The target is a bacterial toxin of the RelE/ParE family, from a type II toxin-antitoxin system.

Target sequence: MHELIFTPQADADLREIENNPSQRNILKAVRKCLGLLETNLRHPSLETHEFRSLKGLNGEKVYEAYVQQKTPGAYRVFWYYGPERGMITIVAITPHP

Starting antibody Fv, numbered sequentially along each chain: VH: QVQLQQSGPRLVRPSQTLSLTCAISGDSVSSSSVAWSWIRQSPSRGLEWLGRTFYSGRWYNDYAVSVKSRITVNPDTSRNQFTLQLNSVTPEDTALYYCARDYDYDDSTYFDYWGQGTLVTVSS VL: QSALTQPASVSGSPGQSITISCTGTSSDVGQQLLVSWYQQHPDKAPKVLLYDVSKRPSGVSSRFSGSKSGNTASLTISGLQAEDQADYHCSSLVQPGTWVFGGGTKLTVL

A model of the two together, with the target as the first chain:
Amino acid sequence: MHELIFTPQADADLREIENNPSQRNILKAVRKCLGLLETNLRHPSLETHEFRSLKGLNGEKVYEAYVQQKTPGAYRVFWYYGPERGMITIVAITPHP
Amino acid sequence: QVQLQQSGPRLVRPSQTLSLTCAISGDSVSSSSVAWSWIRQSPSRGLEWLGRTFYSGRWYNDYAVSVKSRITVNPDTSRNQFTLQLNSVTPEDTALYYCARDYDYDDSTYFDYWGQGTLVTVSS
Amino acid sequence: QSALTQPASVSGSPGQSITISCTGTSSDVGQQLLVSWYQQHPDKAPKVLLYDVSKRPSGVSSRFSGSKSGNTASLTISGLQAEDQADYHCSSLVQPGTWVFGGGTKLTVL
């Protein structure tokens, strides 16, 4: 169980998806991914691994989790542990190559 | 070997649209695990990343906040190229423009191939 | 104003080692800076030297090395040669898929 904290960028990313009627299926998949991060970080469907080119504000390792869809999609949730114990910070929710 | 060849006009009037093209050889604009970027360089601001396009099941874009309201980067799969459009230009947009490939290798990214550069002057 | 600060110029003599710094100066860049370094000769496009602070792509001389301490990354060029005279740029991600560059450093070989 983790409390999710959203950076301004992650908040804007989520709002962009929420405000686009054509992205309802993506929004559902993103919410499922966030729910798994909150309740079971090691869930296999997340395919979690480190994103080495970015660090958190205090040098935290950044991880990416895959947003699972019926059709393979490019969306990832980028996150790191902290700022406090029992929290994770969502850095971005965005397509990635 | 990947090569990026740029083309486009070198003089643009203020308020007009700057348009540049980057032709790709040795790779496909729709290749996985890469993205196609535009970067510009000026004496006053140095290198400045502007935006990119990439394919992952469909086409996506990322744009720098500073130009997000004015920029479009489009792929052209039939010609294996990608384009920059920058609307409503001012003299502050005068710069040497590069296209570049950003390569997402082992979740590390950097710009591994660059075009030759196109100096664009925005002047009345 | 760039989120990455580099000295405007550095100089050295052939055979010496020199170091170019790149410091994160805003909240958009994390406390632990991860940079790539690019070399640019006059009238040429940049060419990558290092990524993820210290990793060298194939074909880059081991004379180029990188390190970091806190929010400052460093490029070190050992055994300085005349052809190392160029501009050097650091870059970093601020978010996945978005980049910033330092202002650049002109290296003069005396």

Every structure and binding outcome described here is computed, not measured.

The first mutant carries heavy Phe54Ile in CDR-H2, where the phenylalanine lies against target Pro95, His96 and Pro97. Predicted affinity decreases sharply relative to the starting design, which remains the best design so far. The mutant has no reliably modelled position on the target. Isoleucine is also hydrophobic, so the likely problem is shape: a β-branched side chain lacks the flat face that suits proline and histidine rings.

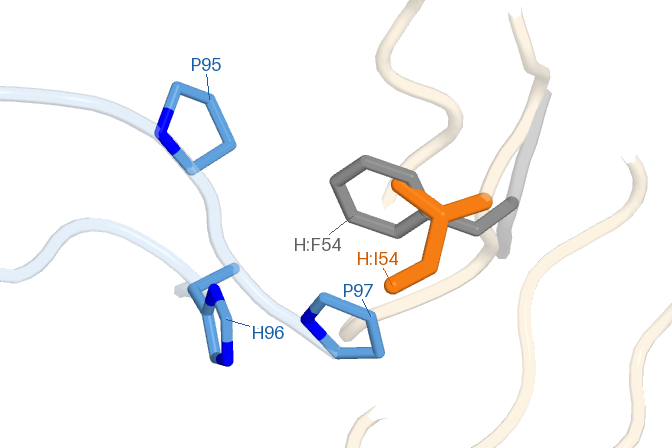
Heavy Phe54Ile overlaid on the starting pose, with the old side chain in gray, the new one in orange and target Pro95, His96 and Pro97 in blue. The close-ups each come from a single predicted structure, whose polar contacts are dashed; the text goes by what most predictions agree on, which may be fewer bonds.

The second mutant combines heavy Ser108Glu in CDR-H3 with light Pro96Asn in CDR-L3. The serine only grazes target Ser53, whereas the proline sits among target Phe51, Leu54, Phe78 and Ala92. This is a far poorer predicted binder, and its placement is uncertain. A polar amide is probably a bad match for that hydrophobic patch, although the glutamate may share the responsibility.

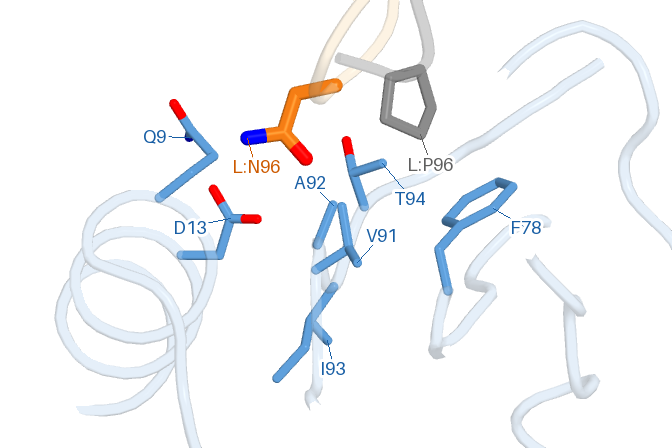
Light Pro96Asn overlaid on the starting pose, near target Gln9, Phe78, Val91 and Ala92.

Heavy Arg52Thr in CDR-H2 is next paired with heavy Asp107Leu in CDR-H3. The arginine rests on target Pro97, while the aspartate makes hydrogen bonds involving the backbone with target Arg52 and Ser53. Computed binding goes down steeply, and no dependable complex emerges. Threonine may be too short to reach the proline, and leucine removes a negative charge beside a target arginine, but the two effects cannot be separated.

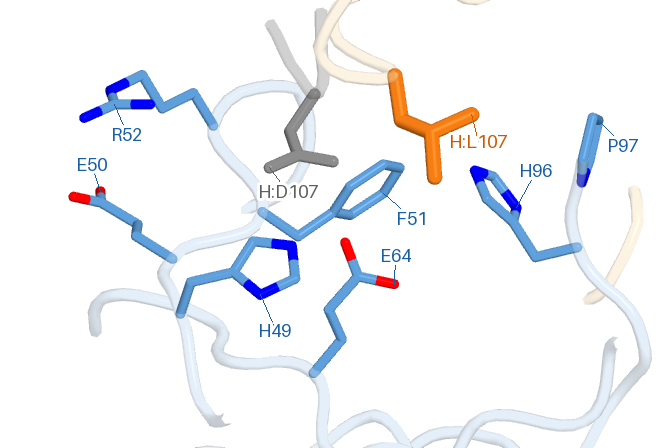
Heavy Asp107Leu superimposed on the starting pose, with target Glu50, Phe51 and Arg52 among the residues drawn.

Another mutant joins heavy Phe54Tyr to heavy Asp106Lys. The phenylalanine covers target Pro95 to Pro97, and the aspartate, in CDR-H3, has no lasting contact with the target. Predicted affinity is essentially unchanged, and neither change is kept. Tyrosine preserves the ring's packing and adds hydrogen bonds to the backbone of target Pro95 and His96, while the lysine just brushes target Arg52. The new bonds may only repay the cost of taking the hydroxyl group out of water.

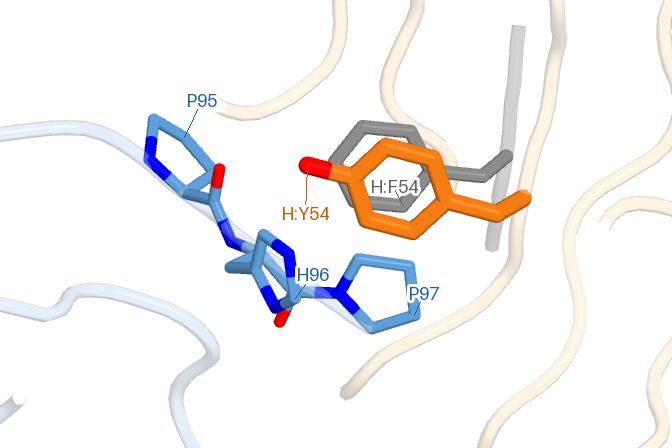
Heavy Phe54Tyr beside target Pro95, His96 and Pro97.

Heavy Phe54Ala is then combined with light Asp52Lys. These replace the ring on target Pro95 to Pro97 and a CDR-L2 aspartate that hydrogen bonds to target Ser53. The result is a much poorer predicted binder with no trustworthy binding geometry. Either change could account for this, since alanine gives up most of the packing surface and lysine brings a positive charge near target Arg52, which already has light Lys55 close by.

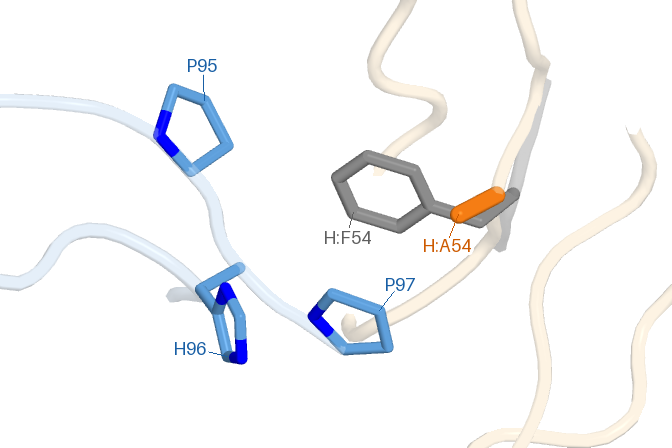
Heavy Phe54Ala placed on the starting pose, with target Pro95, His96 and Pro97.

In CDR-H1, heavy Ser33Val alters a residue in only marginal contact with target Pro97. Computed binding stays about level, so the starting design is retained. Valine touches the proline just as lightly, which suggests that a small side chain here contributes little, whether polar or not.

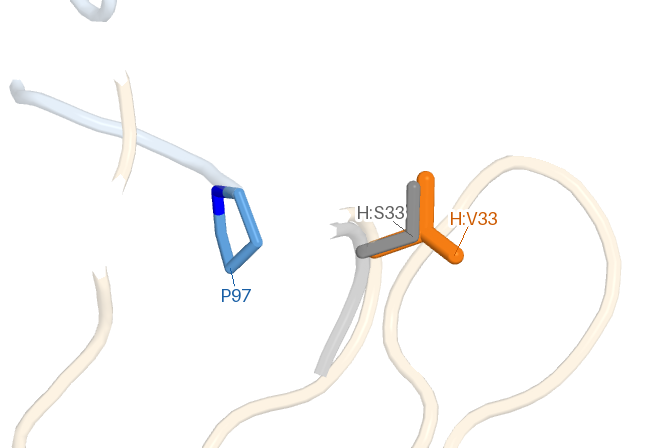
Heavy Ser33Val next to target Pro97.

Heavy Phe54Met exchanges the ring lying on target Pro95, His96 and Pro97 for a flexible hydrophobic chain. Predicted affinity decreases, though less severely than with isoleucine. The complex is too uncertain for new contacts to be assigned. Methionine can plausibly adapt to this surface better than a branched residue, while still falling short of an aromatic ring.

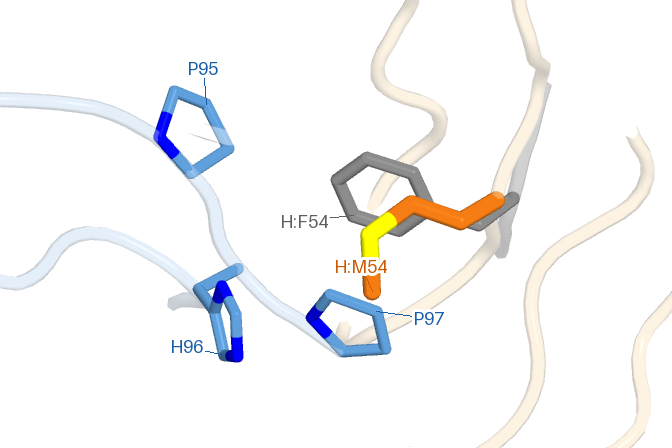
Heavy Phe54Met overlaid on the starting pose at target Pro95, His96 and Pro97.

A triple mutant brings together heavy Arg58Asp and Tyr60Lys in CDR-H2 and light Leu93Tyr in CDR-L3. The arginine has no persistent partner on the target, the tyrosine lies against target Ala74 and Pro95, and the leucine meets target Phe51 and Ser53. Computed binding goes down by a wide margin, leaving the antibody without a well-defined placement. Losing an aromatic contact and crowding the leucine's site are both plausible causes, and the charge reversal cannot be excluded.

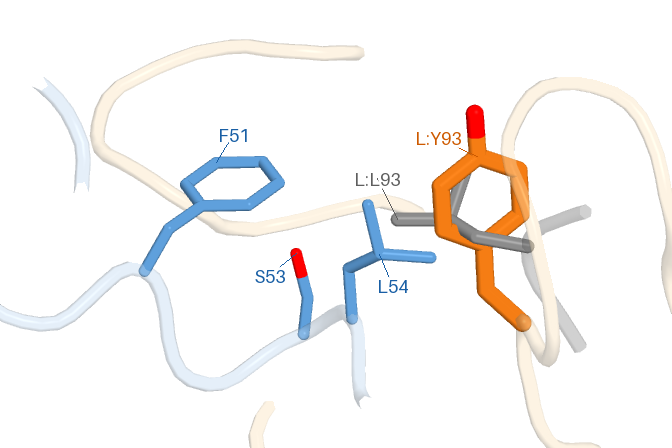
Light Leu93Tyr with target Phe51, Ser53 and Leu54.

Light Gln32Leu changes a CDR-L1 residue that leans on a target loop at Lys55 and Gly59. The mutant is a poorer predicted binder, and its contacts cannot be modelled with confidence. Because the two side chains are of similar size, the loss may reflect a preference for a polar group beside the lysine and the loop backbone.

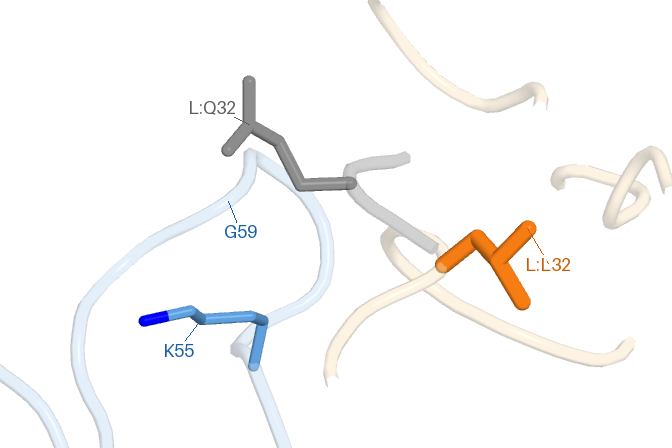
Light Gln32Leu superimposed on the starting pose, beside target Lys55 and Gly59.

Heavy Ser33Trp, heavy Ser56Ile and light Asp52Thr are introduced together. Heavy Ser33 skims target Pro97, heavy Ser56 in CDR-H2 sits against target Ala74, and light Asp52 hydrogen bonds to target Ser53. A large decrease in predicted affinity follows, with no reliable structure for the complex. Bulky residues may not fit where the two serines were, although the light-chain change could also contribute.

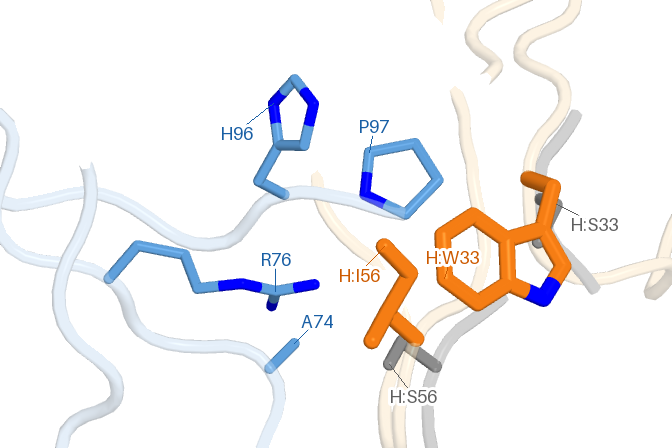
Heavy Ser56Ile and Ser33Trp placed on the starting pose, with target Ala74, Arg76, His96 and Pro97.

Heavy Phe54Asn puts a small amide in place of the ring that covers target Pro95 to Pro97. Computed binding goes down markedly, and the mutant cannot be placed with any certainty. Taken with the isoleucine and methionine results, this implies that the site needs a broad aromatic surface, which a short polar side chain cannot supply.

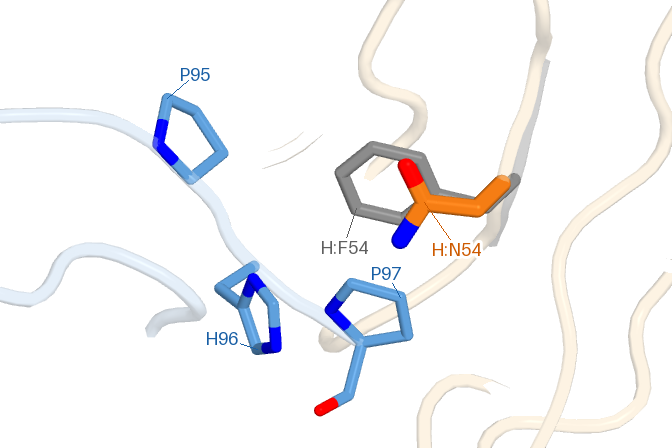
Heavy Phe54Asn overlaid on the starting pose, facing target Pro95, His96 and Pro97.

Heavy Phe54Tyr and light Pro96Asn reappear alongside light Leu34Pro. The phenylalanine contacts target Pro95 to Pro97, the proline occupies the hydrophobic patch around target Phe78, and the CDR-L1 leucine lies along target Ser53, Leu54 and Lys55. The combination is a far poorer predicted binder and yields no convincing complex. Since tyrosine is tolerated in an earlier mutant, suspicion falls on the light chain. Pro96Asn is now common to two large losses, and a proline at light position 34 could distort its loop.

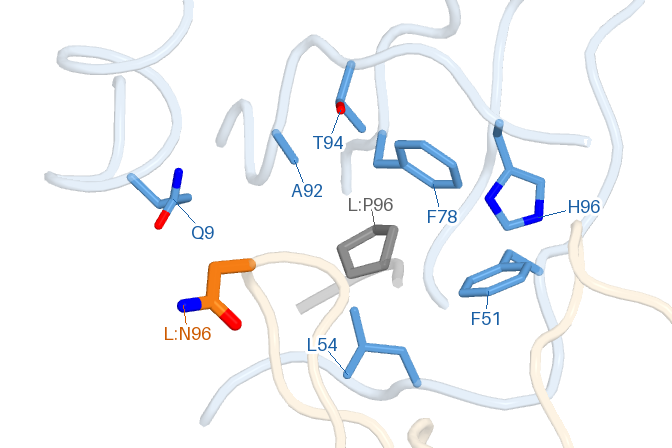
Light Pro96Asn superimposed on the starting pose, among target Phe51, Leu54, Phe78 and Ala92.

Light Asp52Gln, made alone, replaces the aspartate that hydrogen bonds to target Ser53 with a longer, neutral residue. Predicted affinity increases, and this mutant becomes the best design so far. The glutamine gives up the serine bond and lies against target Arg52 instead. Its extra reach may provide packing worth more than the lost bond, as charge alone would favor aspartate near an arginine.

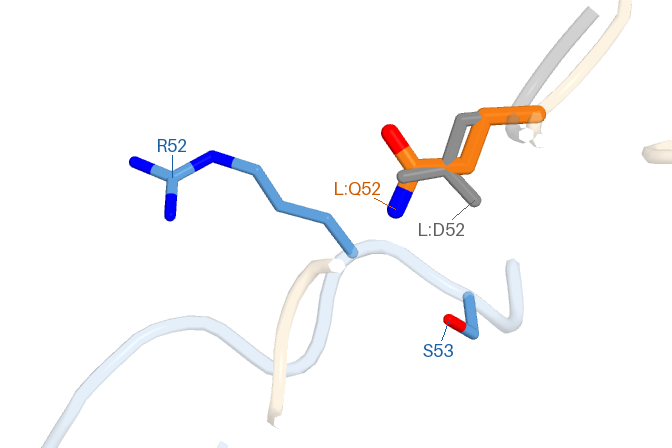
Light Asp52Gln with target Arg52 and Ser53.

On this new background, light Leu34Phe enlarges the residue that runs along target Ser53, Leu54 and Lys55. Computed binding goes down, and the change is not carried forward. Phenylalanine still meets target Ser53 and Lys55 but no longer Leu54, and light Gln32 loses its contact with target Lys55. The ring seems too bulky to sit against this loop without disturbing its neighbors.

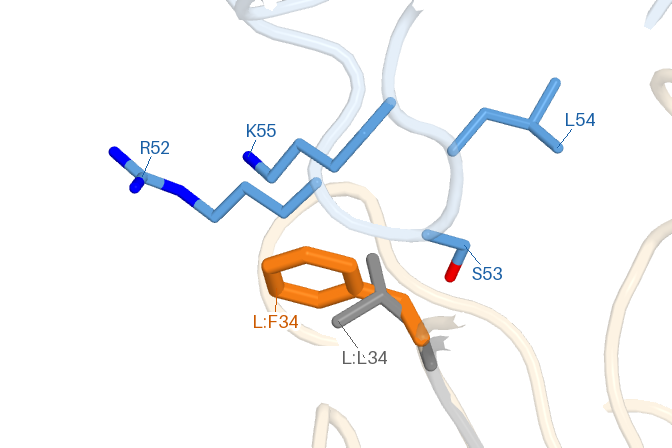
Light Leu34Phe along target Arg52, Ser53, Leu54 and Lys55.

With light Gln52 still in place, heavy Asp104Tyr is paired with light Leu34Val. The CDR-H3 aspartate hydrogen bonds to target His96, and the leucine contacts target Ser53 to Lys55. This mutant is a better predicted binder, and both changes enter the best design so far. Tyrosine packs against the histidine in place of the hydrogen bond, and valine retains target Ser53 and Lys55. Heavy Asp107 also regains the backbone-to-backbone hydrogen bond with target Arg52 seen in the starting design. Valine, like phenylalanine, loses target Leu54, so that contact alone is unlikely to explain their different outcomes. A smaller side chain may let the target loop settle more closely, but the gain could equally come from the tyrosine.

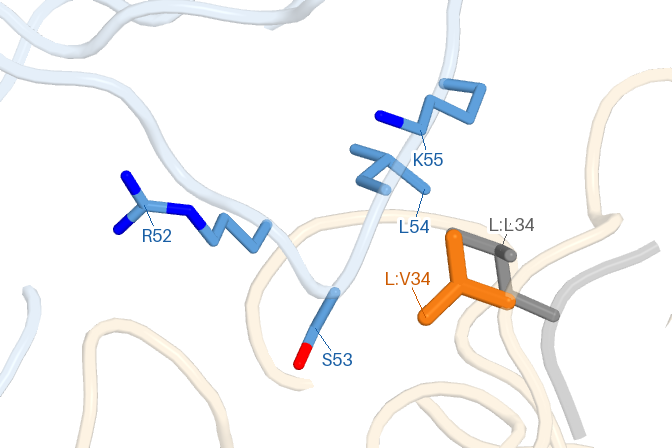
Light Leu34Val beside target Arg52, Ser53, Leu54 and Lys55.

That design in turn receives heavy Ser33Leu, heavy Tyr104Glu and light Gln52Asp, which restores the original aspartate. Beforehand, the serine scarcely reaches target Pro97, the tyrosine rests on target His96 and the glutamine lies against target Arg52. Predicted affinity increases, and all three changes are kept. The glutamate hydrogen bonds to target His96, despite sitting near the like charge of target Glu64. Heavy Leu33 and light Asp52 only graze target Pro97 and Arg52, respectively. Elsewhere, light Leu93 gains a contact with target Leu54, and heavy Asp107 loses a salt bridge to target Arg52. The new hydrogen bond and packing may help, but these mixed shifts do not clearly explain the gain or single out one change.

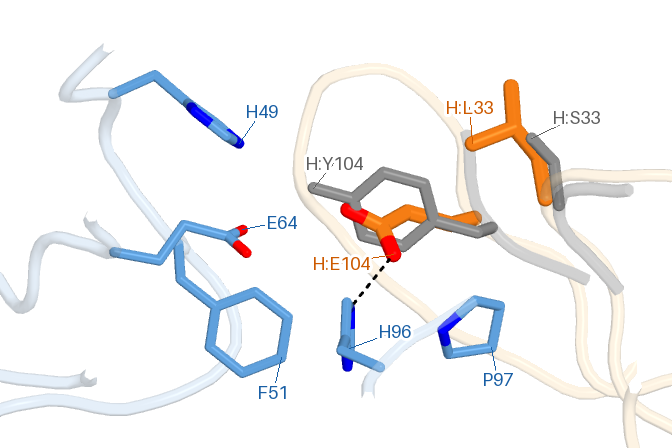
Heavy Tyr104Glu and Ser33Leu, with target Glu64, His96 and Pro97 among the residues drawn.

This mutant is the best design overall, a far better predicted binder than the starting antibody, with a confidently modelled interface. It differs from the start by heavy Ser33Leu, heavy Asp104Glu and light Leu34Val.

Final sequence: VH: QVQLQQSGPRLVRPSQTLSLTCAISGDSVSSSLVAWSWIRQSPSRGLEWLGRTFYSGRWYNDYAVSVKSRITVNPDTSRNQFTLQLNSVTPEDTALYYCARDYEYDDSTYFDYWGQGTLVTVSS VL: QSALTQPASVSGSPGQSITISCTGTSSDVGQQLVVSWYQQHPDKAPKVLLYDVSKRPSGVSSRFSGSKSGNTASLTISGLQAEDQADYHCSSLVQPGTWVFGGGTKLTVL

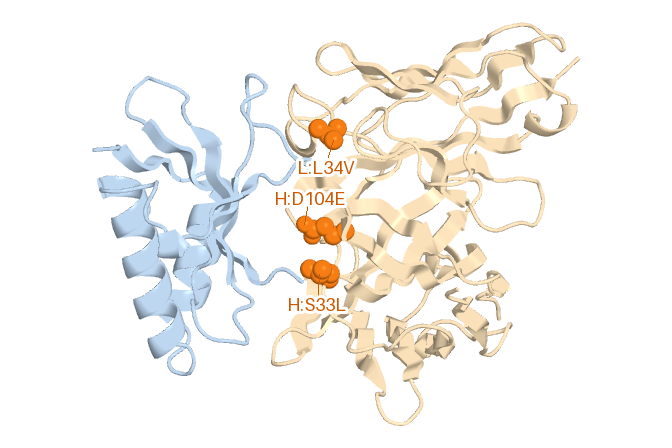
The whole final complex, with the target in pale blue, the antibody in pale orange and the side chains that differ from the start as orange spheres.

Taken together, the predictions favor a binder that holds three parts of this target. The first is the segment from Pro95 to Pro97, which is best served by an aromatic ring at heavy position 54, either phenylalanine or apparently tyrosine. Heavy Arg52 and Tyr60 add packing there, with the small heavy Ser56 against nearby target Ala74. Heavy position 104 engages target His96, through a hydrogen-bonding glutamate in the best design, although tyrosine also appears in an improved mutant. The second is the hydrophobic patch of target Phe51, Leu54, Phe78 and Ala92, covered by the nonpolar light Leu93 and Pro96. The third is the target loop from Arg52 to Gly59, which takes backbone hydrogen bonds from heavy Asp107 and Thr109 and packing from a polar light Gln32 and a compact aliphatic residue at light position 34. Light position 52 accepts glutamine or aspartate, with glutamine ahead in the only direct comparison, and heavy position 33 remains peripheral.

The predictions most clearly disfavor a nonaromatic residue at heavy position 54, leucine at light position 32 and a bulky ring at light position 34. On the weaker evidence of combined changes, they also argue against a polar replacement for light Pro96, a positive charge at light position 52, added bulk at heavy Ser56 or light Leu93, and the loss of heavy Arg52, Tyr60 or Asp107.